The target is a WD repeat protein from the rosids, the large group of flowering plants, and the sequence used here may be just one domain of it.

Target sequence: MSAGLQITGWPAHDSAISSILFGPDETSIFSLGSDGKILEWSLHNQGQVLWSKDCSRFCDLESSKHCRHEMALDANGRRLLATSGLVRAPIYQVRGHMNGLRTLAHAAAITTVDWHPTLPIFLTGSADNSVRVTSIL

The binding site runs along the strand at the start of the target chain and onto a hydrophobic patch beside it. The starting design is an 88-residue minibinder.

Starting design: MDDDDDFDALLKLLAELIRRALPKFNKKGYIYIVRVFVENGDGGFRFVFPFNPESARPGRLTAAIARIADFLFRLVRDDDDDDDRRRH

Computed backbone of the complex, before any changes:
Amino acid sequence: MSAGLQITGWPAHDSAISSILFGPDETSIFSLGSDGKILEWSLHNQGQVLWSKDCSRFCDLESSKHCRHEMALDANGRRLLATSGLVRAPIYQVRGHMNGLRTLAHAAAITTVDWHPTLPIFLTGSADNSVRVTSIL
Amino acid sequence: MDDDDDFDALLKLLAELIRRALPKFNKKGYIYIVRVFVENGDGGFRFVFPFNPESARPGRLTAAIARIADFLFRLVRDDDDDDDRRRH
Repeated sequence: MSAGLQITGWPAHDSAISSILFGPDETSIFSLGSDGKILEWSLHNQGQVLWSKDCSRFCDLESSKHCRHEMALDANGRRLLATSGLVRAPIYQVRGHMNGLRTLAHAAAITTVDWHPTLPIFLTGSADNSVRVTSIL
Repeated sequence: MDDDDDFDALLKLLAELIRRALPKFNKKGYIYIVRVFVENGDGGFRFVFPFNPESARPGRLTAAIARIADFLFRLVRDDDDDDDRRRH
């Protein structure tokens, strides 16, 4: 039995990084900067951007310093749901030229998101102390 | 067969090496990839852990190291009770 450790890095964002998650099959990763930029990176060719989205127009500038932005990827890796500090959250199609879907509005900011592991169902949690479960079929 | 004792020693060594190395990787706006592999005969295990220093606080760094150690332990004793979505 033998083991190894390798650590490598690259400049990914010009801003602080709010969230990182794996893409499907662990061949890529997604990162979200505090400035609202989302990037997908290749794990095979470090530093190569595979897809990007600018969601800064959904950032609440007044509260952006105090908000943590979250991302969740659906089971198939095709749809990316992101919080924005607003009452609706955008749903992006990965590697697509989006006409964005948006969630139904909560009474207050959406603070957490997640996708069901197998069904086209997601949840949104809000500062209004509610959780909504939504099917997109 | 001393495989469990040898594996425990390997886990502790890997966790300590990671604990000593991670503080060196602290540039703002950087994503770091920690790659850990364990080779056993004609097979191998790979664990990849993305790391970002802006959210690294003392408790979070310790938690990241503990997660790596737990992950390595699960690979040896994995019954597939619950798959991590990141591995899906």

The binder's first strand lies antiparallel to the target's, making backbone hydrogen bonds to target S2, G4, Q6, T8 and W10. Its first helix covers one side of this pair, while its second strand and the following loop reach target I17, I20 and F22.

Each round edits the best design so far, called the template. All structures and binding effects here are computed estimates that only experiments could confirm.

## Round 1: E39I

Binder E39, at the end of the first strand, makes a backbone hydrogen bond to target S2. With isoleucine there, predicted binding is essentially unchanged, and the template stays. The bond survives, which suggests that the main chain does the work here and the charge matters little.

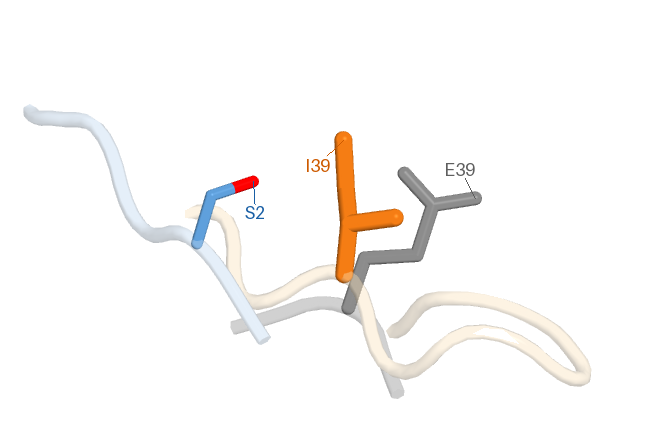
E39I beside target S2, with the old side chain in gray, the new one in orange and target residues in blue. Only one of the repeated predictions is pictured each time, with dashes for its possible hydrogen bonds; a bond that most other predictions lack is treated as absent in the text.

## Round 2: V38N

Next door, binder V38 rests against target M1. The asparagine variant scores below the template and is dropped. N38 only grazes target S2 and A3, and the binder moves, gaining some contacts but losing others with L5, T8 and F22. A polar amide is probably a poor partner for the greasy methionine.

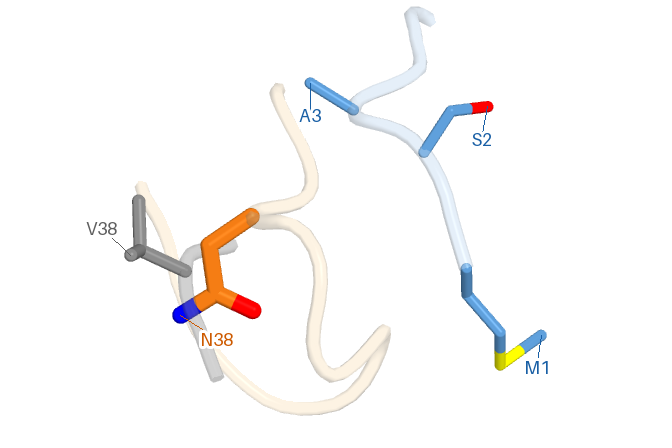
V38N with target M1, S2 and A3.

## Round 3: N52A

Binder N52 sits in the loop after the second strand, touching target I17. Alanine improves predicted binding, and N52A enters the template. The contact with I17 remains, so the likely benefit is that a small methyl group now meets this hydrophobic residue in place of an amide that prefers water.

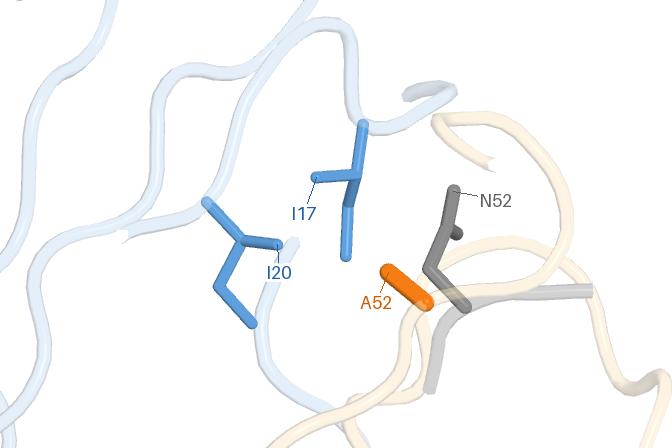
N52A with target I17 and I20.

## Round 4: F37L, P50D, E54K and R57D

Binder F37 touches target G4 and bonds to its backbone, while P50 lies against target I20, F22 and I29. In the loop, E54 meets target A16 and R57 sits near the similarly charged target R68.

Predicted binding is sharply reduced, with no reliable placement for the binder, and the set is discarded. Putting aspartate on a hydrophobic patch could outweigh any relief of charge repulsion, though the four edits cannot be separated.

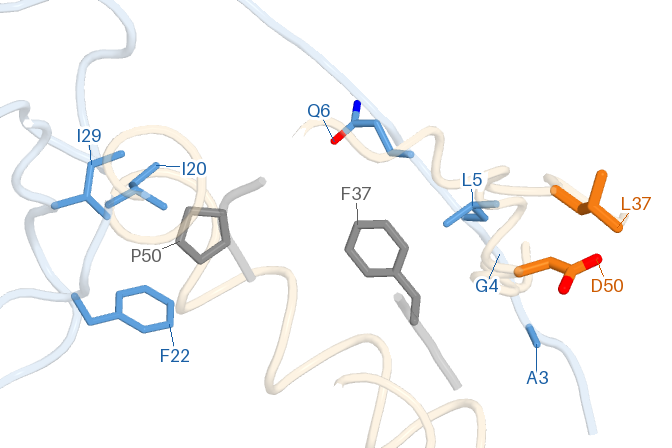
P50D and F37L, overlaid on the earlier pose, with target residues including G4, I20, F22 and I29.

## Round 5: Y30H, I31L, V34L and R35H

All four are in the binder's first strand. Y30 lies along target G9, W10 and P11, and I31 nestles among W10, A12, I20, I29 and W41. V34 touches target I7, while R35 hydrogen-bonds to Q6 and T8.

This variant scores above the template and replaces it. H30 gives up G9, L31 keeps the same neighbors, L34 reaches L5 as well as I7, and H35 keeps both bonds while also resting against Q6. Elsewhere, binder R67 gains a salt bridge to target E26. A snugger fit along the strand may explain the gain, but the credit belongs to the group.

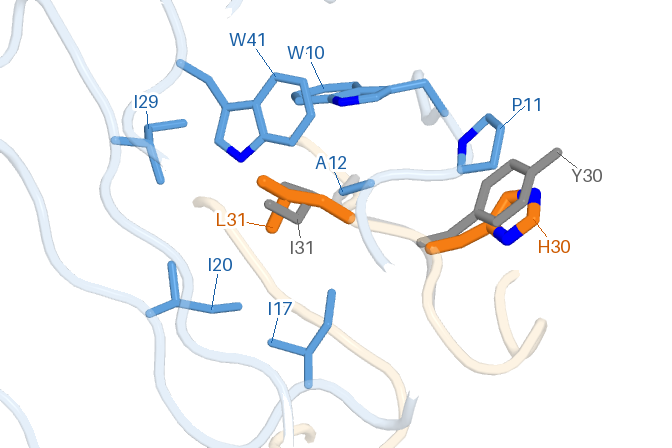
I31L and Y30H with target W10, P11, A12, I17, I20, I29 and W41.

## Round 6: L75A

Binder L75, in the second helix, has no lasting contact with the target. Trimming it to alanine leaves predicted binding about the same, so the template stands. A75 makes no lasting contact either, and the side chain seems to contribute little to the interface.

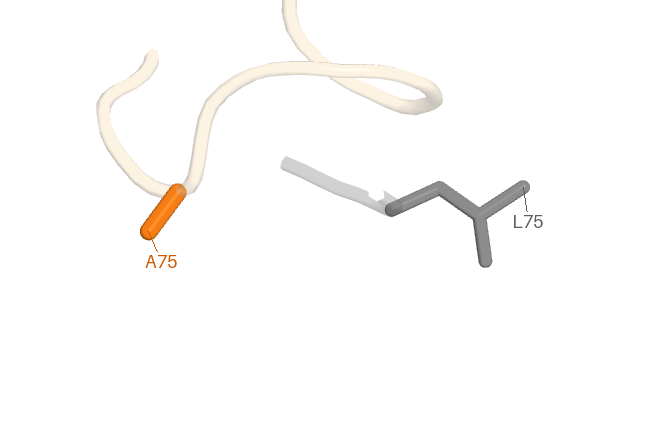
L75A, with the old binder overlaid on the new pose and no target residue near enough to draw.

## Round 7: F37Y, P50S, A52S and E54D

Binder F37 pairs with target G4, P50 covers I20, F22 and I29, A52 touches I17, and E54 touches A16. The variant scores far below the template and is set aside, with no dependable complex to inspect. Two serines would bring hydroxyl groups to hydrophobic target residues, a plausible cost, but the other edits may contribute.

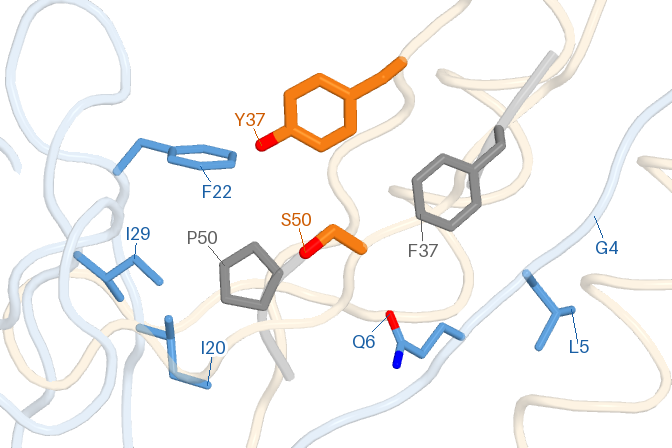
F37Y and P50S, overlaid on the earlier pose, with target residues including G4, I20, F22 and I29.

## Round 8: Y32T, L34W, F37H and H88W

On the first strand, binder Y32 contacts target I7 and G9, L34 contacts L5 and I7, and F37 bonds to G4. H88, the binder's last residue, has no regular partner.

Predicted binding is greatly reduced, the binder's position becomes uncertain, and none of the edits is kept. Shrinking one side chain beside target I7 while enlarging another may spoil the fit, although position 37 changes too.

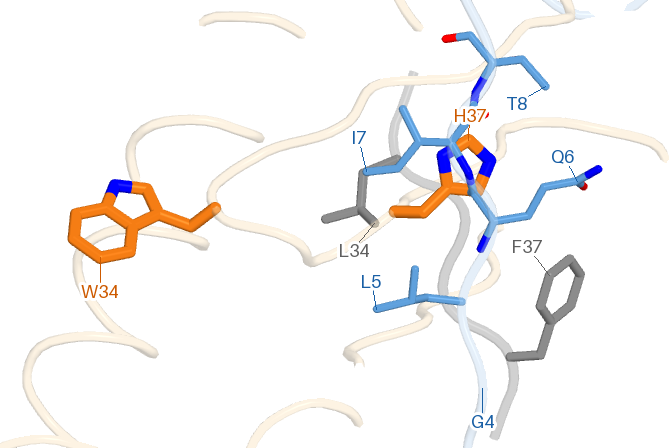
L34W and F37H, overlaid on the earlier pose, with target G4 through T8.

## Round 9: A52L

Binder A52 touches only target I17. Leucine reduces predicted binding, so alanine stays. L52 reaches target S19 and I20 as well, but binder L31 loses its contact with target A12. Since alanine outscores both asparagine and leucine, this spot probably needs a small side chain, and added bulk may disturb the packing nearby.

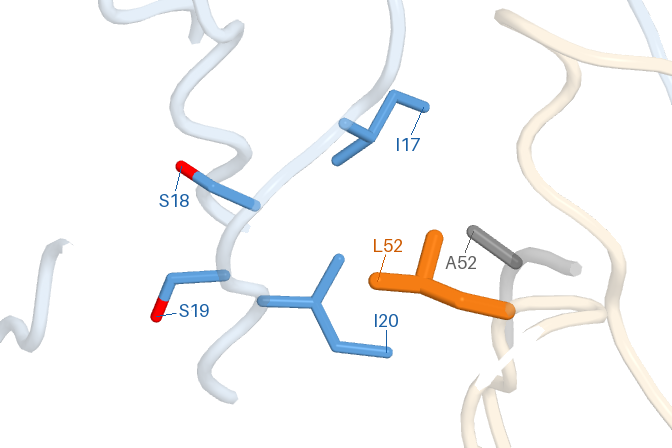
A52L with target I17, S18, S19 and I20.

## Round 10: L17M, F25Y, L31Y and V38Q

Binder L17, in the first helix, touches target L5, and F25 in the next loop touches I7. L31 fills the pocket around target W10 and W41, and V38 meets M1.

Together the edits score far below the template and are rejected. No trustworthy binding arrangement emerges. Tyrosine may be too large for the pocket, and glutamine at 38 recalls the amide of round 2, but neither is tested alone here.

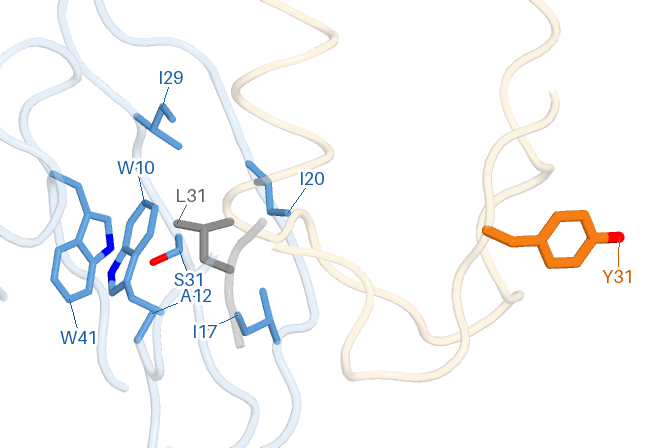
L31Y, overlaid on the earlier pose, with target residues including W10, I20, I29 and W41.

## Round 11: L10F and L17H

Both sit in the binder's first helix, L10 against target M1 and A3, and L17 against L5. Predicted binding is improved, and the pair joins the template.

F10 spans target M1, S2 and A3, while H17 only brushes L5. Binder F7 and V36 gain contacts with target M1 and L5 respectively, though a few others go, including binder H35's bond to T8. Broader cover of the target's first residues may be what helps, but the two edits are not separated.

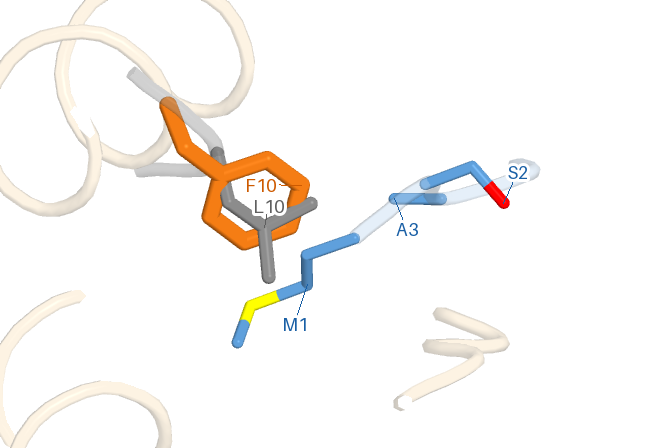
L10F with target M1, S2 and A3.

## Round 12: F37I

Binder F37's one steady contact is its backbone bond to target G4. Isoleucine alone brings a large reduction in predicted binding and is not kept. The modelled strand moves to another site, where I37 touches target L104 and R132 and bonds to V133 and S135.

The original contact does not explain such sensitivity, though the ring may support the binder's own shape. Rounds 4, 7 and 8 also replaced F37, so their other edits need not be to blame.

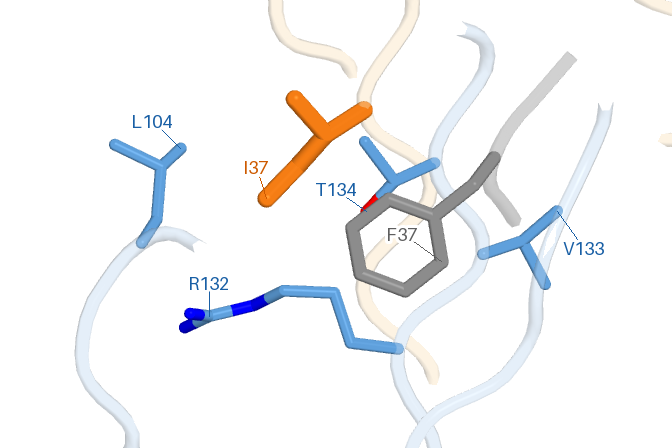
F37I, with the old binder overlaid on the new pose, beside target L104, R132, V133 and T134.

## Round 13: H35V

Binder H35 bonds to the backbone of target Q6 and leans against that residue. With valine, the design scores far below the template and cannot be placed reliably, so histidine remains. Valine usually suits strands, but arginine and histidine both support a modelled complex here, suggesting that the surface by target Q6 and T8 prefers a longer, polar partner.

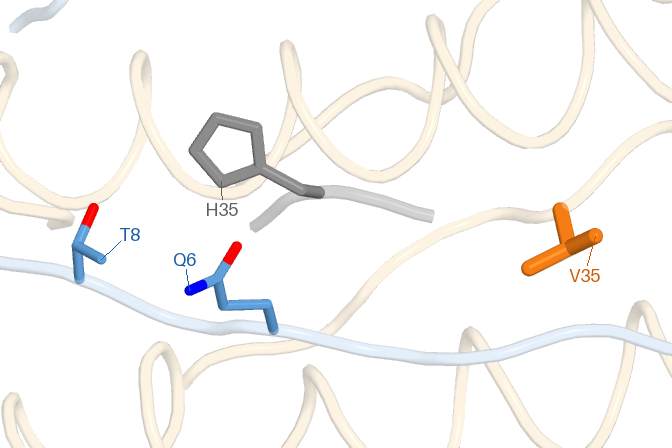
H35V, overlaid on the earlier pose, with target Q6 and T8.

## Round 14: L31D

Binder L31 bonds to the backbone of target W10 and tucks among W10, A12, I20 and W41. Predicted binding is steeply reduced by aspartate, which is discarded. The complex is no longer well defined, most likely because burying a charge in this hydrophobic pocket is costly.

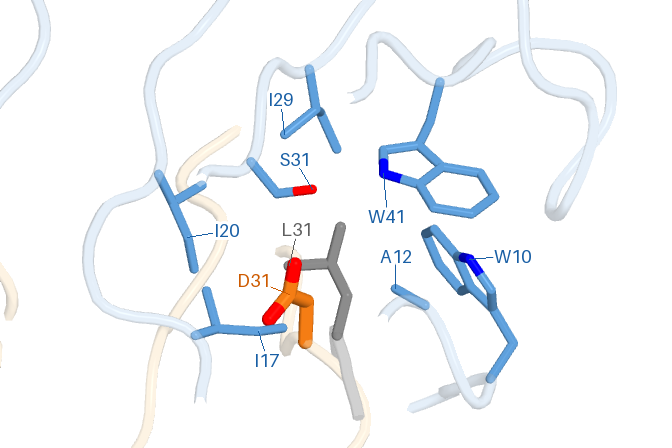
L31D, overlaid on the earlier pose, with target residues including W10, A12, I20 and W41.

## Round 15: I18F and V48Y

Binder I18, in the first helix, contacts target L5, and V48, in the second strand, just skims F22 and L43. The aromatic pair scores below the template and is left behind.

F18 now meets target I7 and Y48 settles against L43, but binder F10 loses target M1 and S2, and L31 loses A12. The larger rings seem to gain contacts at the expense of existing ones, and either could be responsible.

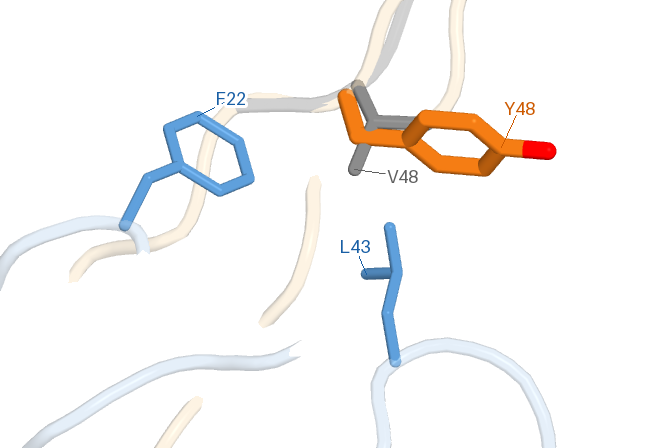
V48Y with target F22 and L43.

## Round 16: H30F

Binder H30 lies against target W10 and P11. Phenylalanine leaves predicted binding virtually unchanged, and the template keeps histidine. F30 adds a contact with target G9, as the original tyrosine had. This position appears to accept several kinds of flat ring.

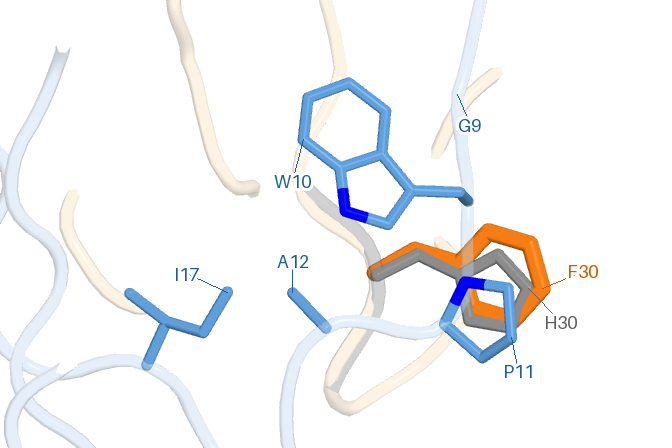
H30F with target G9, W10, P11, A12 and I17.

## Round 17: E39P and L75A

Binder E39 makes the backbone bond to target S2, while L75 is away from the interface. Predicted binding is reduced, so neither edit is adopted. P39 loses the bond and has only glancing contact with S2 and A3.

Proline is the likelier cause, since L75A was neutral on an earlier template. Unlike glutamate or isoleucine, it has no backbone NH to donate to a neighboring strand.

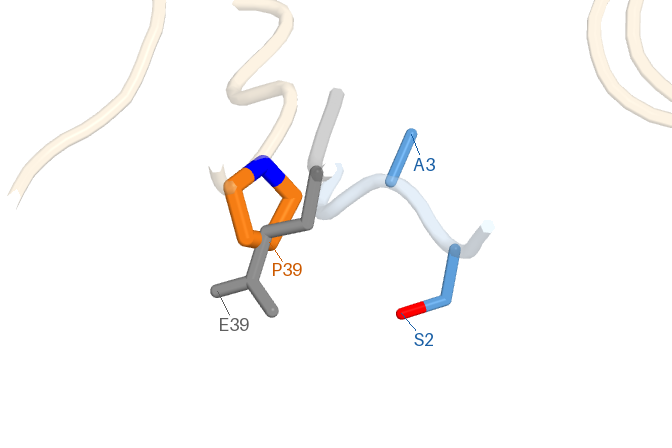
E39P with target S2 and A3.

## Round 18: G29L, H30I, L31Y and L34W

Binder G29, just before the first strand, makes backbone bonds to target A12 and H13. H30 touches W10 and P11, L31 occupies the pocket, and L34 touches I7.

The variant scores far below the template, lacks a credible docking position and is dropped. Replacing glycine may strain the loop, and the two large aromatics may crowd the interface. Both also appeared in earlier low-scoring sets, but never alone.

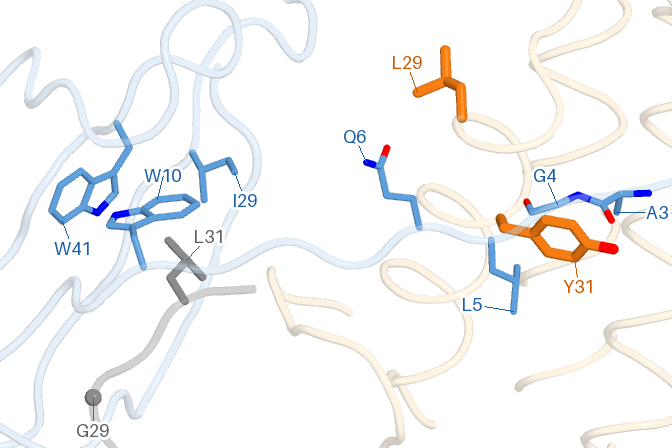
L31Y and G29L, overlaid on the earlier pose, with target residues including W10, I29 and W41.

## Round 19: I33L

Binder I33 bonds to the backbone of target T8 and touches W10. The leucine version scores about level with the template, which is retained. L33 keeps both interactions and adds target L43, suggesting that either hydrophobic shape serves.

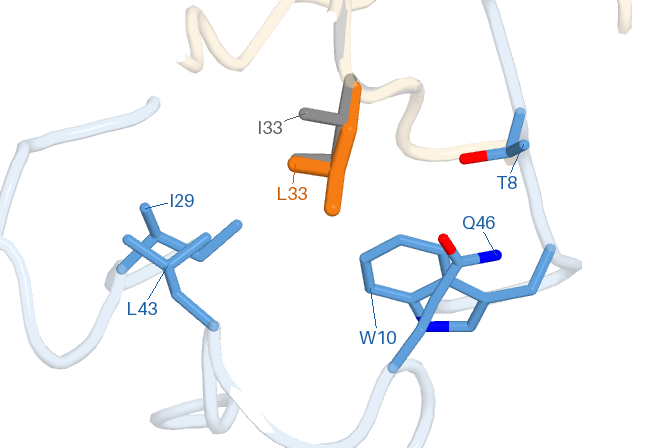
I33L with target T8, W10, I29, L43 and Q46.

## What this target wants

The best design is the template from round 11. It carries L10F, L17H, Y30H, I31L, V34L, R35H and N52A, and it scores far above the start, with a confidently predicted interface.

Final design: MDDDDDFDAFLKLLAEHIRRALPKFNKKGHLYILHVFVENGDGGFRFVFPFAPESARPGRLTAAIARIADFLFRLVRDDDDDDDRRRH

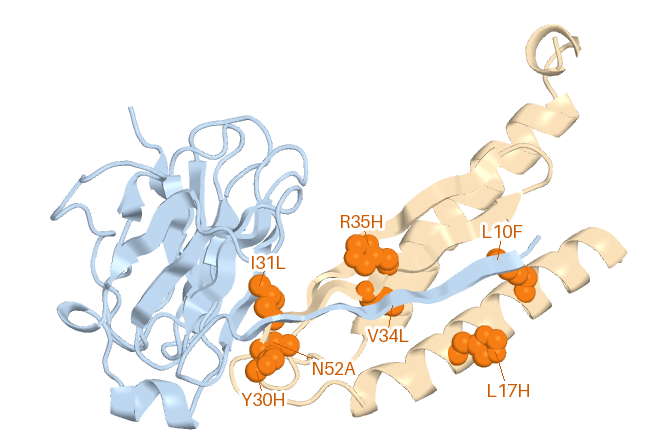
The final complex, with the target in pale blue, the binder in pale orange and side chains that differ from the start as orange spheres.

The predictions favor an unbroken ladder of backbone hydrogen bonds from binder positions 29, 31, 33, 35, 37 and 39 to the start of the target chain. Along it, they favor leucine or isoleucine at 31 for the pocket by target W10 and W41, a longer polar residue such as histidine at 35, phenylalanine at 37, and hydrophobic valine at 38 against target M1. Positions 30, 33 and 39 allow some choice.

Around that strand, the preferred design covers the target's first residues with F10, introduced together with H17. It also keeps P50 over target I20, F22 and I29, and a small alanine at 52 against target I17.

The predictions argue against charge at 31, valine at 35, replacing F37, an amide at 38, proline at 39 and bulk at 52. They also discourage enlarging 18 and 48 together, where new contacts come at the cost of established ones.